The target is a bacterial CHRD domain-containing protein: MRGVHLAPQNNSGESGTATLTKQSDKQTKVVLAVTGGPAGVSQPVHIHKGSCAKLDPKPAYALSPLVNGKSETVVNASLDDLRKGGYAINGHKSAQQASTYVFCGELGK

The starting binder is a nanobody (VHH) of 121 residues: QVQLVESGGGLVQAGGSLRLSCAASGFDLSGGYTHWYRQAPGKEREWVAAISPGGGSTHYADSVKGRFTISRDNAKNTVYLQMNSLKPEDTAVYYCNVEDYSGDRELKFYWGQGTQVTVSA

Modelled complex:
Amino acid sequence: MRGVHLAPQNNSGESGTATLTKQSDKQTKVVLAVTGGPAGVSQPVHIHKGSCAKLDPKPAYALSPLVNGKSETVVNASLDDLRKGGYAINGHKSAQQASTYVFCGELGK
Amino acid sequence: QVQLVESGGGLVQAGGSLRLSCAASGFDLSGGYTHWYRQAPGKEREWVAAISPGGGSTHYADSVKGRFTISRDNAKNTVYLQMNSLKPEDTAVYYCNVEDYSGDRELKFYWGQGTQVTVSA
Repeated sequence: MRGVHLAPQNNSGESGTATLTKQSDKQTKVVLAVTGGPAGVSQPVHIHKGSCAKLDPKPAYALSPLVNGKSETVVNASLDDLRKGGYAINGHKSAQQASTYVFCGELGK
Repeated sequence: QVQLVESGGGLVQAGGSLRLSCAASGFDLSGGYTHWYRQAPGKEREWVAAISPGGGSTHYADSVKGRFTISRDNAKNTVYLQMNSLKPEDTAVYYCNVEDYSGDRELKFYWGQGTQVTVSA
């Protein structure tokens, strides 16, 4: 699946998609498009090993911050690795309220 | 012990320039995104800029695009904010904020104590 649904968490009202596009055998472009978030606020986002129910707390890959619902990153992992490796993308409400999660999506789905 | 220290703030006239530094100790800045935030009196802390761990990607708030440049020097474990064409509206305490998950550590967010920037008309 090239599009990944990002479901809201903690009644955030934030949802959207992650679009994964092969850039090379070793690189994938990851584009997030999220609605319902605060305007002008930078929201931290990461790829973690695990499911949305249980994530490895150490991020596997950094993603550019989500600002105005948009984030775009070229990740040094193949598309197959990201889709089959048991990864998820999650988002935090803000750097000030980083313990509050606002969305998650599993890359294998 | 983890520490972030901002420096380079001061008083400057409108149109002037300042360079802020965020130096880290106790961890490696190259492991995650580094951000600059600012807080003007009576206002909430607002995001200003971000730089990727490798330095290849930079992001800016609309209010500072074209005037501010974020950069990093990984050999000095330091991130900079070059602020040009300063306006009185840029007056604030400037904070760095770092995402750290270097090594096998779980994700943590750190804040510095801030450095004051005052832009006079």

The site spans strand residues His46, Ala62 and His92 of the target and the loops around them. The binder's CDR3 covers target His46, Pro57 to Pro59 and His92, while CDR1 and CDR2 meet target Ala62 to Pro65. Framework residues reach target Ser42, Val67, Ala95 and Gln96. Numbering is sequential along each chain and follows no antibody scheme.

All structures and binding effects here are computed rather than measured. Every mutation is in the binder, and each variant is built on and compared with the reference, the best design so far.

Would one expect the p.Leu107Ile and p.Phe109Ala variant to bind less well than the starting design? Yes, far weaker binding is predicted. In CDR3, Leu107 rests against target His46 and Pro59 and shares a backbone hydrogen bond with target Pro57, while Phe109 lies against target Pro44, His92 and Ala98. The variant has no reliable binding mode. Branching near the backbone or loss of the ring could be responsible, but the two cannot be separated.

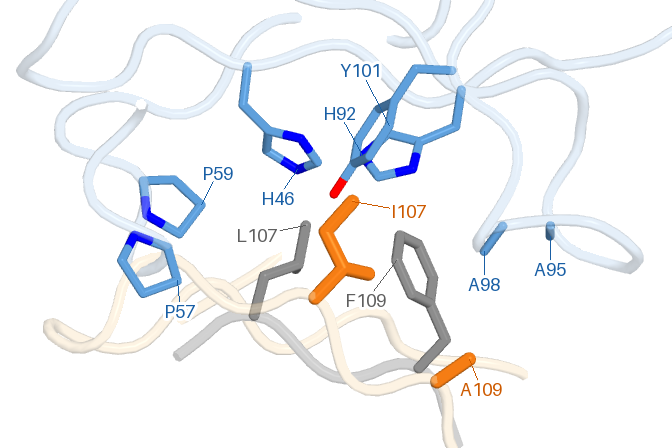
Mutations p.Leu107Ile and p.Phe109Ala are laid onto the reference pose, with old side chains gray, new ones orange and target residues, including His46, Pro59 and His92, blue. These views use one predicted model apiece and draw its polar contacts as dashes; the description keeps to bonds found in a majority of the models.

What happens to binding if we go with p.Arg105Gly and p.Phe109Trp? It is predicted to get much weaker. Arg105 of CDR3 only grazes target Lys58, whereas Phe109 is well engaged, and the variant cannot be placed with confidence. Tryptophan may be too bulky beside target Pro44 and His92, or glycine may loosen the loop.

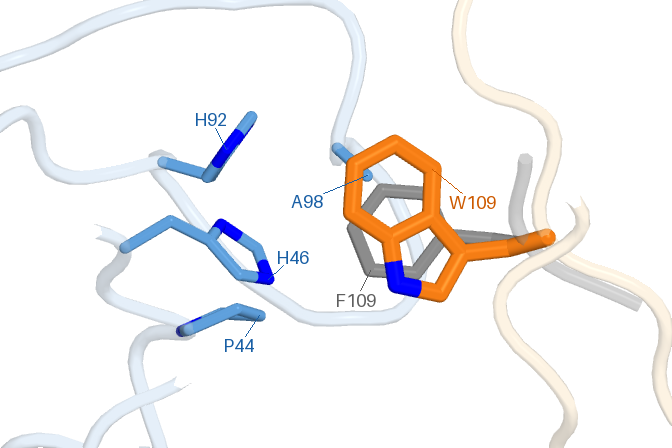
Mutation p.Phe109Trp is shown with target Pro44, His46, His92 and Ala98.

Are p.Gly56Ser and p.Tyr101Trp tolerated without loss of affinity? Yes, and predicted affinity even improves, so both enter the reference. Tyr101 of CDR3 contacts target His46, Lys58 and Pro59. Tryptophan keeps these partners and also reaches target Ala62, and binder Asp104 gains a salt bridge to target Lys58. Position 56 in CDR2 makes no lasting contact before or after. The broader ring is therefore the likelier cause, though it is not tested alone.

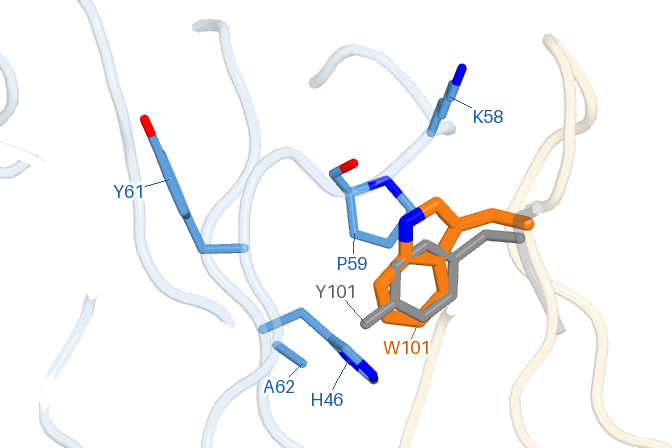
Mutation p.Tyr101Trp is shown with target His46, Lys58, Pro59, Tyr61 and Ala62.

May one ask whether p.Pro53Phe with p.Trp101Leu is bad news for binding? Yes, the prediction is very bad news. In the reference, Pro53 of CDR2 just brushes target Ala62, and Trp101 spreads across target His46, Lys58, Pro59 and Ala62. No dependable complex emerges for the variant. Leucine probably covers this patch less well than a flat ring, and replacing proline may also reshape CDR2.

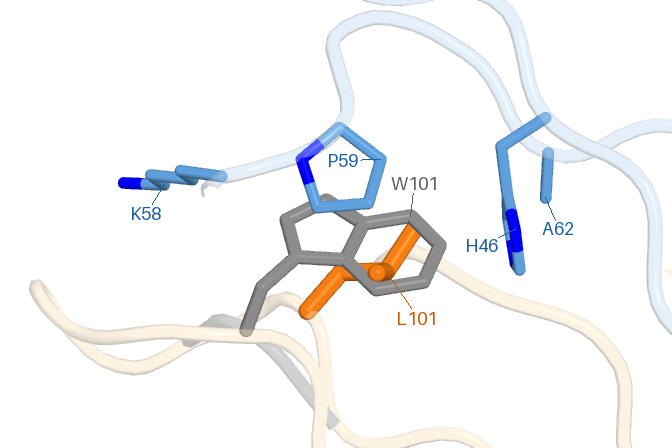
Mutation p.Trp101Leu is shown with target His46, Lys58, Pro59 and Ala62.

Is p.Gly31Tyr a gain-of-affinity mutation? Yes, predicted affinity improves, and Tyr31 is carried forward. This CDR1 position has only marginal contact with target Ala62, whether it holds glycine or tyrosine, so the contacts do not explain the gain. One possibility is that replacing a flexible glycine steadies the loop.

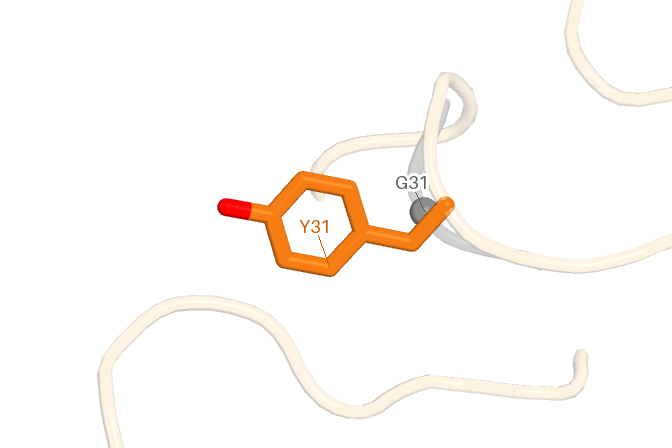
Mutation p.Gly31Tyr is shown, with no target residue near enough to draw.

Would p.Tyr33His and p.Asn97Met disrupt binding to the target? No, they are predicted to enhance it, and both join the reference. Tyr33 of CDR1 lies along target Ala62 to Pro65 and hydrogen-bonds to the backbone of target Ser64. The smaller histidine covers target Leu63 to Pro65 and bonds to the Leu63 backbone instead. Position 97 in CDR3 only skims target Ala95 in either form.

Nearby, binder Pro53 settles against target Ala62, and binder His59 gains a hydrogen bond to target Ser64 and contact with Pro65, while binder Tyr37 loses target Ala95. Histidine may let CDR2 sit closer, but neither mutation can be credited alone.

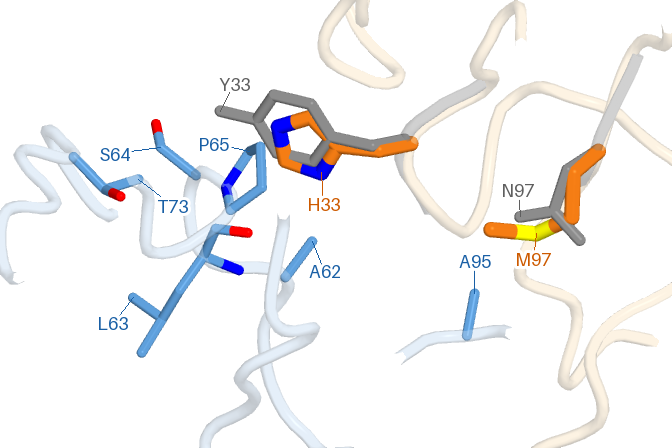
Mutations p.Tyr33His and p.Asn97Met are shown with target Ala62 to Pro65, Thr73 and Ala95.

Would the p.Arg105Trp and p.Leu107Phe variant be expected to bind less well than the reference? Yes, much weaker binding is predicted. Binder Leu107 fits against target His46 and Pro59, and Arg105 hardly meets target Lys58. The new residues have no trustworthy placement. A ring at 107 might crowd the backbone bond to target Pro57, although tryptophan at 105 could also upset the loop.

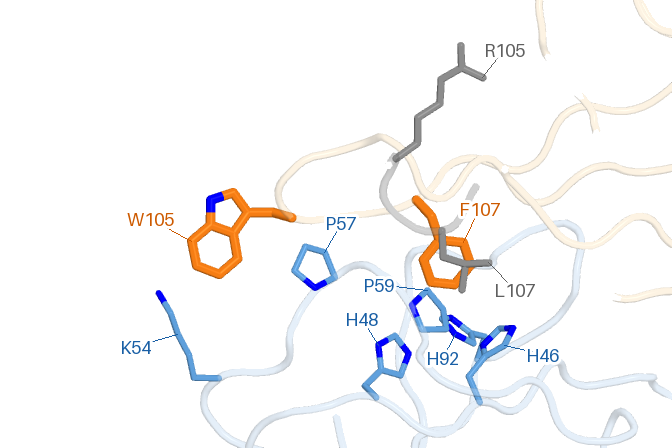
Mutations p.Leu107Phe and p.Arg105Trp are shown with target residues including His46, Pro57 and Pro59.

What becomes of binding with p.His33Ser and p.Leu107Glu? Predicted binding weakens sharply. The variant's position on the target is uncertain, so only the old contacts offer clues. Serine is probably too short to replace binder His33 along target Leu63 to Pro65, and glutamate would put a charge where Leu107 offers a nonpolar surface to target His46 and Pro59.

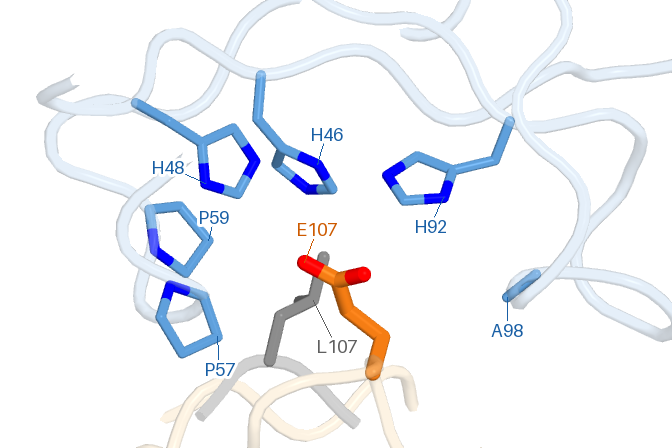
Mutation p.Leu107Glu is shown with target residues including His46, Pro57 and Pro59.

Can p.Arg105Ala and p.Phe109Trp be tolerated without loss of affinity? No, a large loss is predicted. In this reference, Phe109 nestles among target Pro44, His46, His92, Ala95 and Ala98, and the variant finds no convincing fit. Tryptophan again looks too large, but both variants carrying it also lose binder Arg105, which may matter more than its faint contact with target Lys58 suggests.

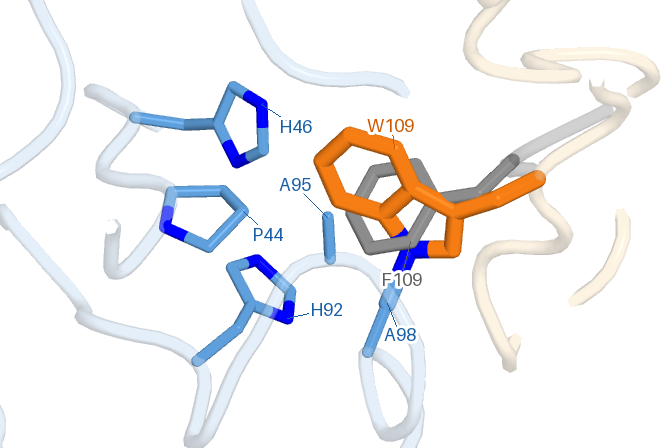
Mutation p.Phe109Trp is shown with target Pro44, His46, His92, Ala95 and Ala98.

Is it bad news for binding to make p.His33Tyr and p.Trp101Tyr together? Yes, restoring these starting residues is predicted to weaken it. Tyr33 regains target Ala62 and moves its backbone partner from target Leu63 to Ser64, and binder His59 loses its own bond to Ser64. Tyr101 keeps target Lys58 and Pro59 but gives up His46, Ala62 and the hydrogen bond that Trp101 makes to the Pro59 backbone in this reference. A backbone bond from binder Gly103 to target Lys58 returns, apparently without making up the difference.

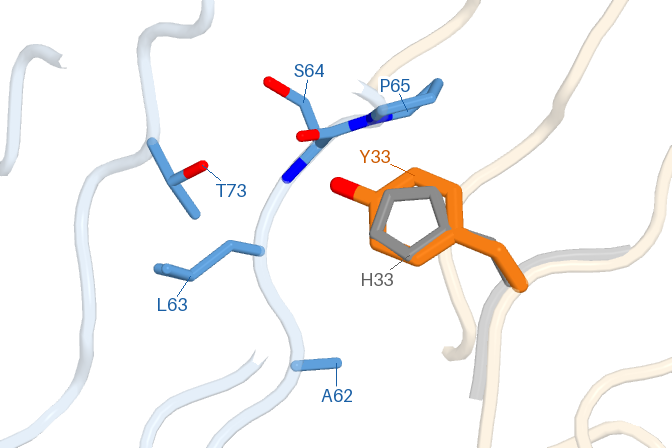
Mutation p.His33Tyr is shown with target Ala62 to Pro65 and Thr73.

Does p.Trp101Leu alone bring a gain of affinity? No, it greatly reduces predicted affinity. Trp101 covers target His46, Lys58, Pro59 and Ala62 and hydrogen-bonds to the Pro59 backbone, whereas the leucine variant has no well-defined complex. This single mutation isolates the position's importance. The likely reason is that leucine has neither the broad face of the indole ring nor its hydrogen-bond donor.

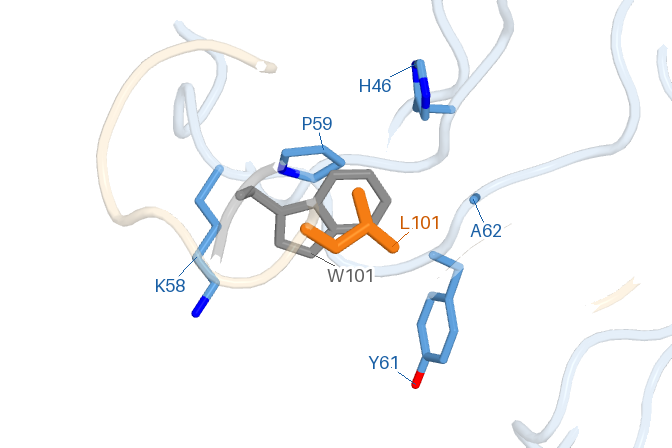
Mutation p.Trp101Leu is shown with target His46, Lys58, Pro59, Tyr61 and Ala62.

Would p.Leu107Arg and p.Phe109Ile disrupt binding? Yes, severe disruption is predicted. Binder Leu107 and Phe109 both lean on target His46, and without them no reliable arrangement is found. Arginine brings length and charge to the contact with target Pro59, and isoleucine has no aromatic face for target Pro44 and His92. Either could account for the loss.

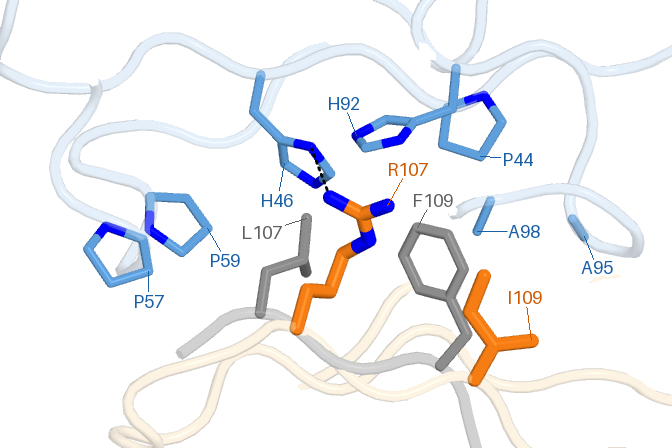
Mutations p.Phe109Ile and p.Leu107Arg are shown with target residues including Pro44, His46, Pro59 and His92.

Should one expect the p.Asp104Glu and p.Arg105Tyr variant to bind less well than the reference? Yes, far poorer binding is expected. Asp104 of CDR3 forms a salt bridge with target Lys58, which Arg105 scarcely reaches, and the variant's contacts cannot be assigned. Glutamate keeps the charge, but its extra length may spoil the geometry. Alternatively, arginine may help maintain the loop's shape.

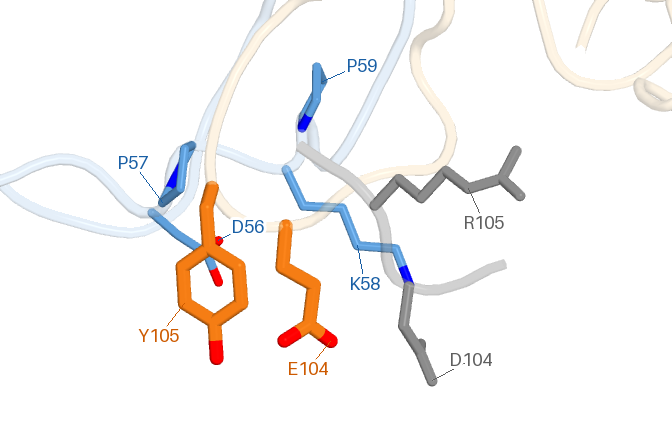
Mutations p.Asp104Glu and p.Arg105Tyr are laid onto the reference pose beside target Asp56 to Pro59.

What happens to binding if we choose p.Glu99Ala? It gets far weaker in the prediction. Glu99 of CDR3 hydrogen-bonds to target His46, and the alanine variant has no credible placement. Since nothing else changes, the loss belongs to this position. The carboxylate plausibly anchors the histidine around which binder Trp101, Leu107 and Phe109 gather, something a methyl group cannot do.

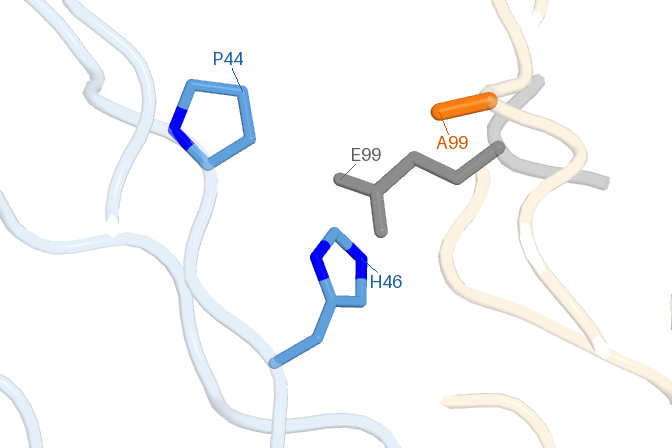
Mutation p.Glu99Ala is laid onto the reference pose beside target Pro44 and His46.

Does the binder tolerate p.Tyr31Phe and p.Phe109Val without losing affinity? No, modelled affinity falls steeply. Tyr31 is at the fringe, near target Ala62, while Phe109 fills the space by target Pro44, His46, His92, Ala95 and Ala98. The new complex is unresolved. Valine, which would probably leave that space underfilled, is the stronger suspect, but position 31 has already mattered despite making little contact.

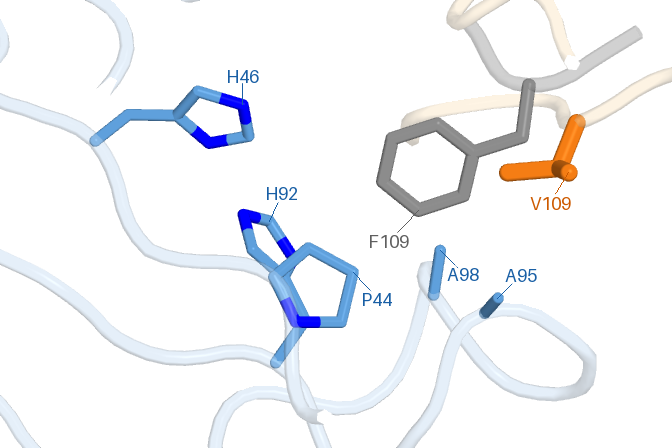
Mutation p.Phe109Val is shown with target Pro44, His46, His92, Ala95 and Ala98.

Might one ask whether p.Glu99Pro with p.Leu107Met is bad news for the binder? Yes, its predicted binding is far worse. Proline cannot reproduce the hydrogen bond from Glu99 to target His46, and it constrains the backbone. Methionine is nonpolar like Leu107, but with no firm placement its fit against target His46 and Pro59 is unknown. As losing Glu99 may suffice, this says little about methionine.

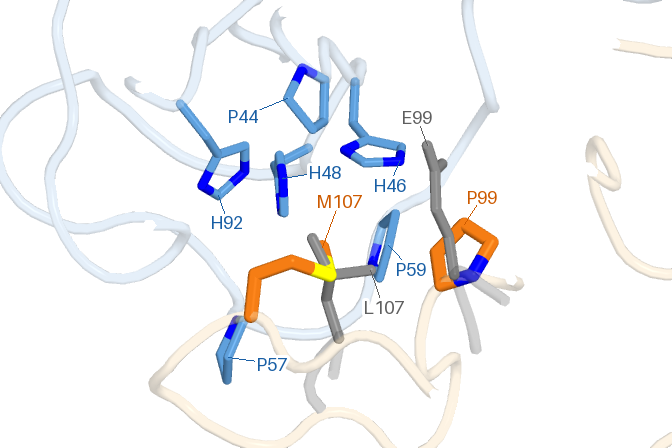
Mutations p.Leu107Met and p.Glu99Pro are shown with target residues including Pro44, His46, Pro57 and Pro59.

Do p.His59Val and p.Trp101Leu amount to a gain of affinity? No, they reduce computed affinity by a wide margin. Here the new contacts can be read. Binder Val59 still touches target Pro65 but loses the hydrogen bond to Ser64. Leu101 keeps target Pro59 and Ala62 but loses His46, Lys58 and the bond to the Pro59 backbone.

Elsewhere, binder Pro53 leaves target Ala62 and binder Phe109 leaves target His46 and His92, although binder Leu107 picks up His92. The two smaller side chains appear to loosen the interface beyond their own positions.

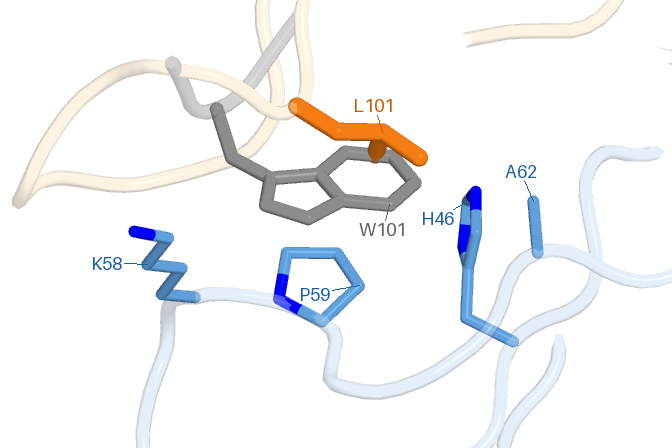
Mutation p.Trp101Leu is shown with target His46, Lys58, Pro59 and Ala62.

The best design overall carries p.Gly31Tyr, p.Tyr33His, p.Gly56Ser, p.Asn97Met and p.Tyr101Trp. It is predicted to bind far better than the starting nanobody, with a confidently modelled interface.

Its sequence is: QVQLVESGGGLVQAGGSLRLSCAASGFDLSYGHTHWYRQAPGKEREWVAAISPGGSSTHYADSVKGRFTISRDNAKNTVYLQMNSLKPEDTAVYYCMVEDWSGDRELKFYWGQGTQVTVSA

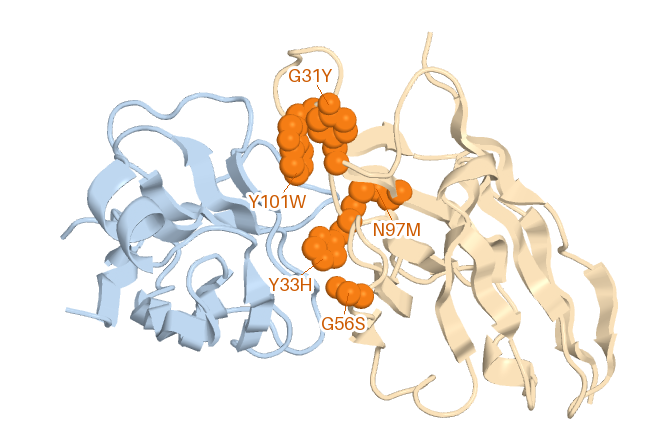
The whole final complex is shown with the target pale blue, the binder pale orange and side chains that differ from the start as orange spheres.

For this target, the predictions favor a CDR3 that surrounds target His46. The firmest evidence, from single mutations, supports a hydrogen-bonding glutamate at binder position 99 and a broad aromatic at 101, preferably tryptophan. Paired mutations suggest keeping nonpolar leucine at 107, phenylalanine at 109, and Asp104 with Arg105 near target Lys58.

Along target Leu63 to Pro65, the predictions favor compact rings that can hydrogen-bond, as binder His33 and His59 do, though neither is tested alone. Tyrosine is preferred to glycine at binder position 31 for reasons the contacts leave open, and the separate contributions of Ser56 and Met97 are unknown.

The clearest things to avoid are removing the carboxylate at 99 and putting leucine at 101. With less certainty about individual blame, the predictions also disfavor charged, aromatic or beta-branched residues at 107, larger or smaller side chains at 109, and replacing Arg105.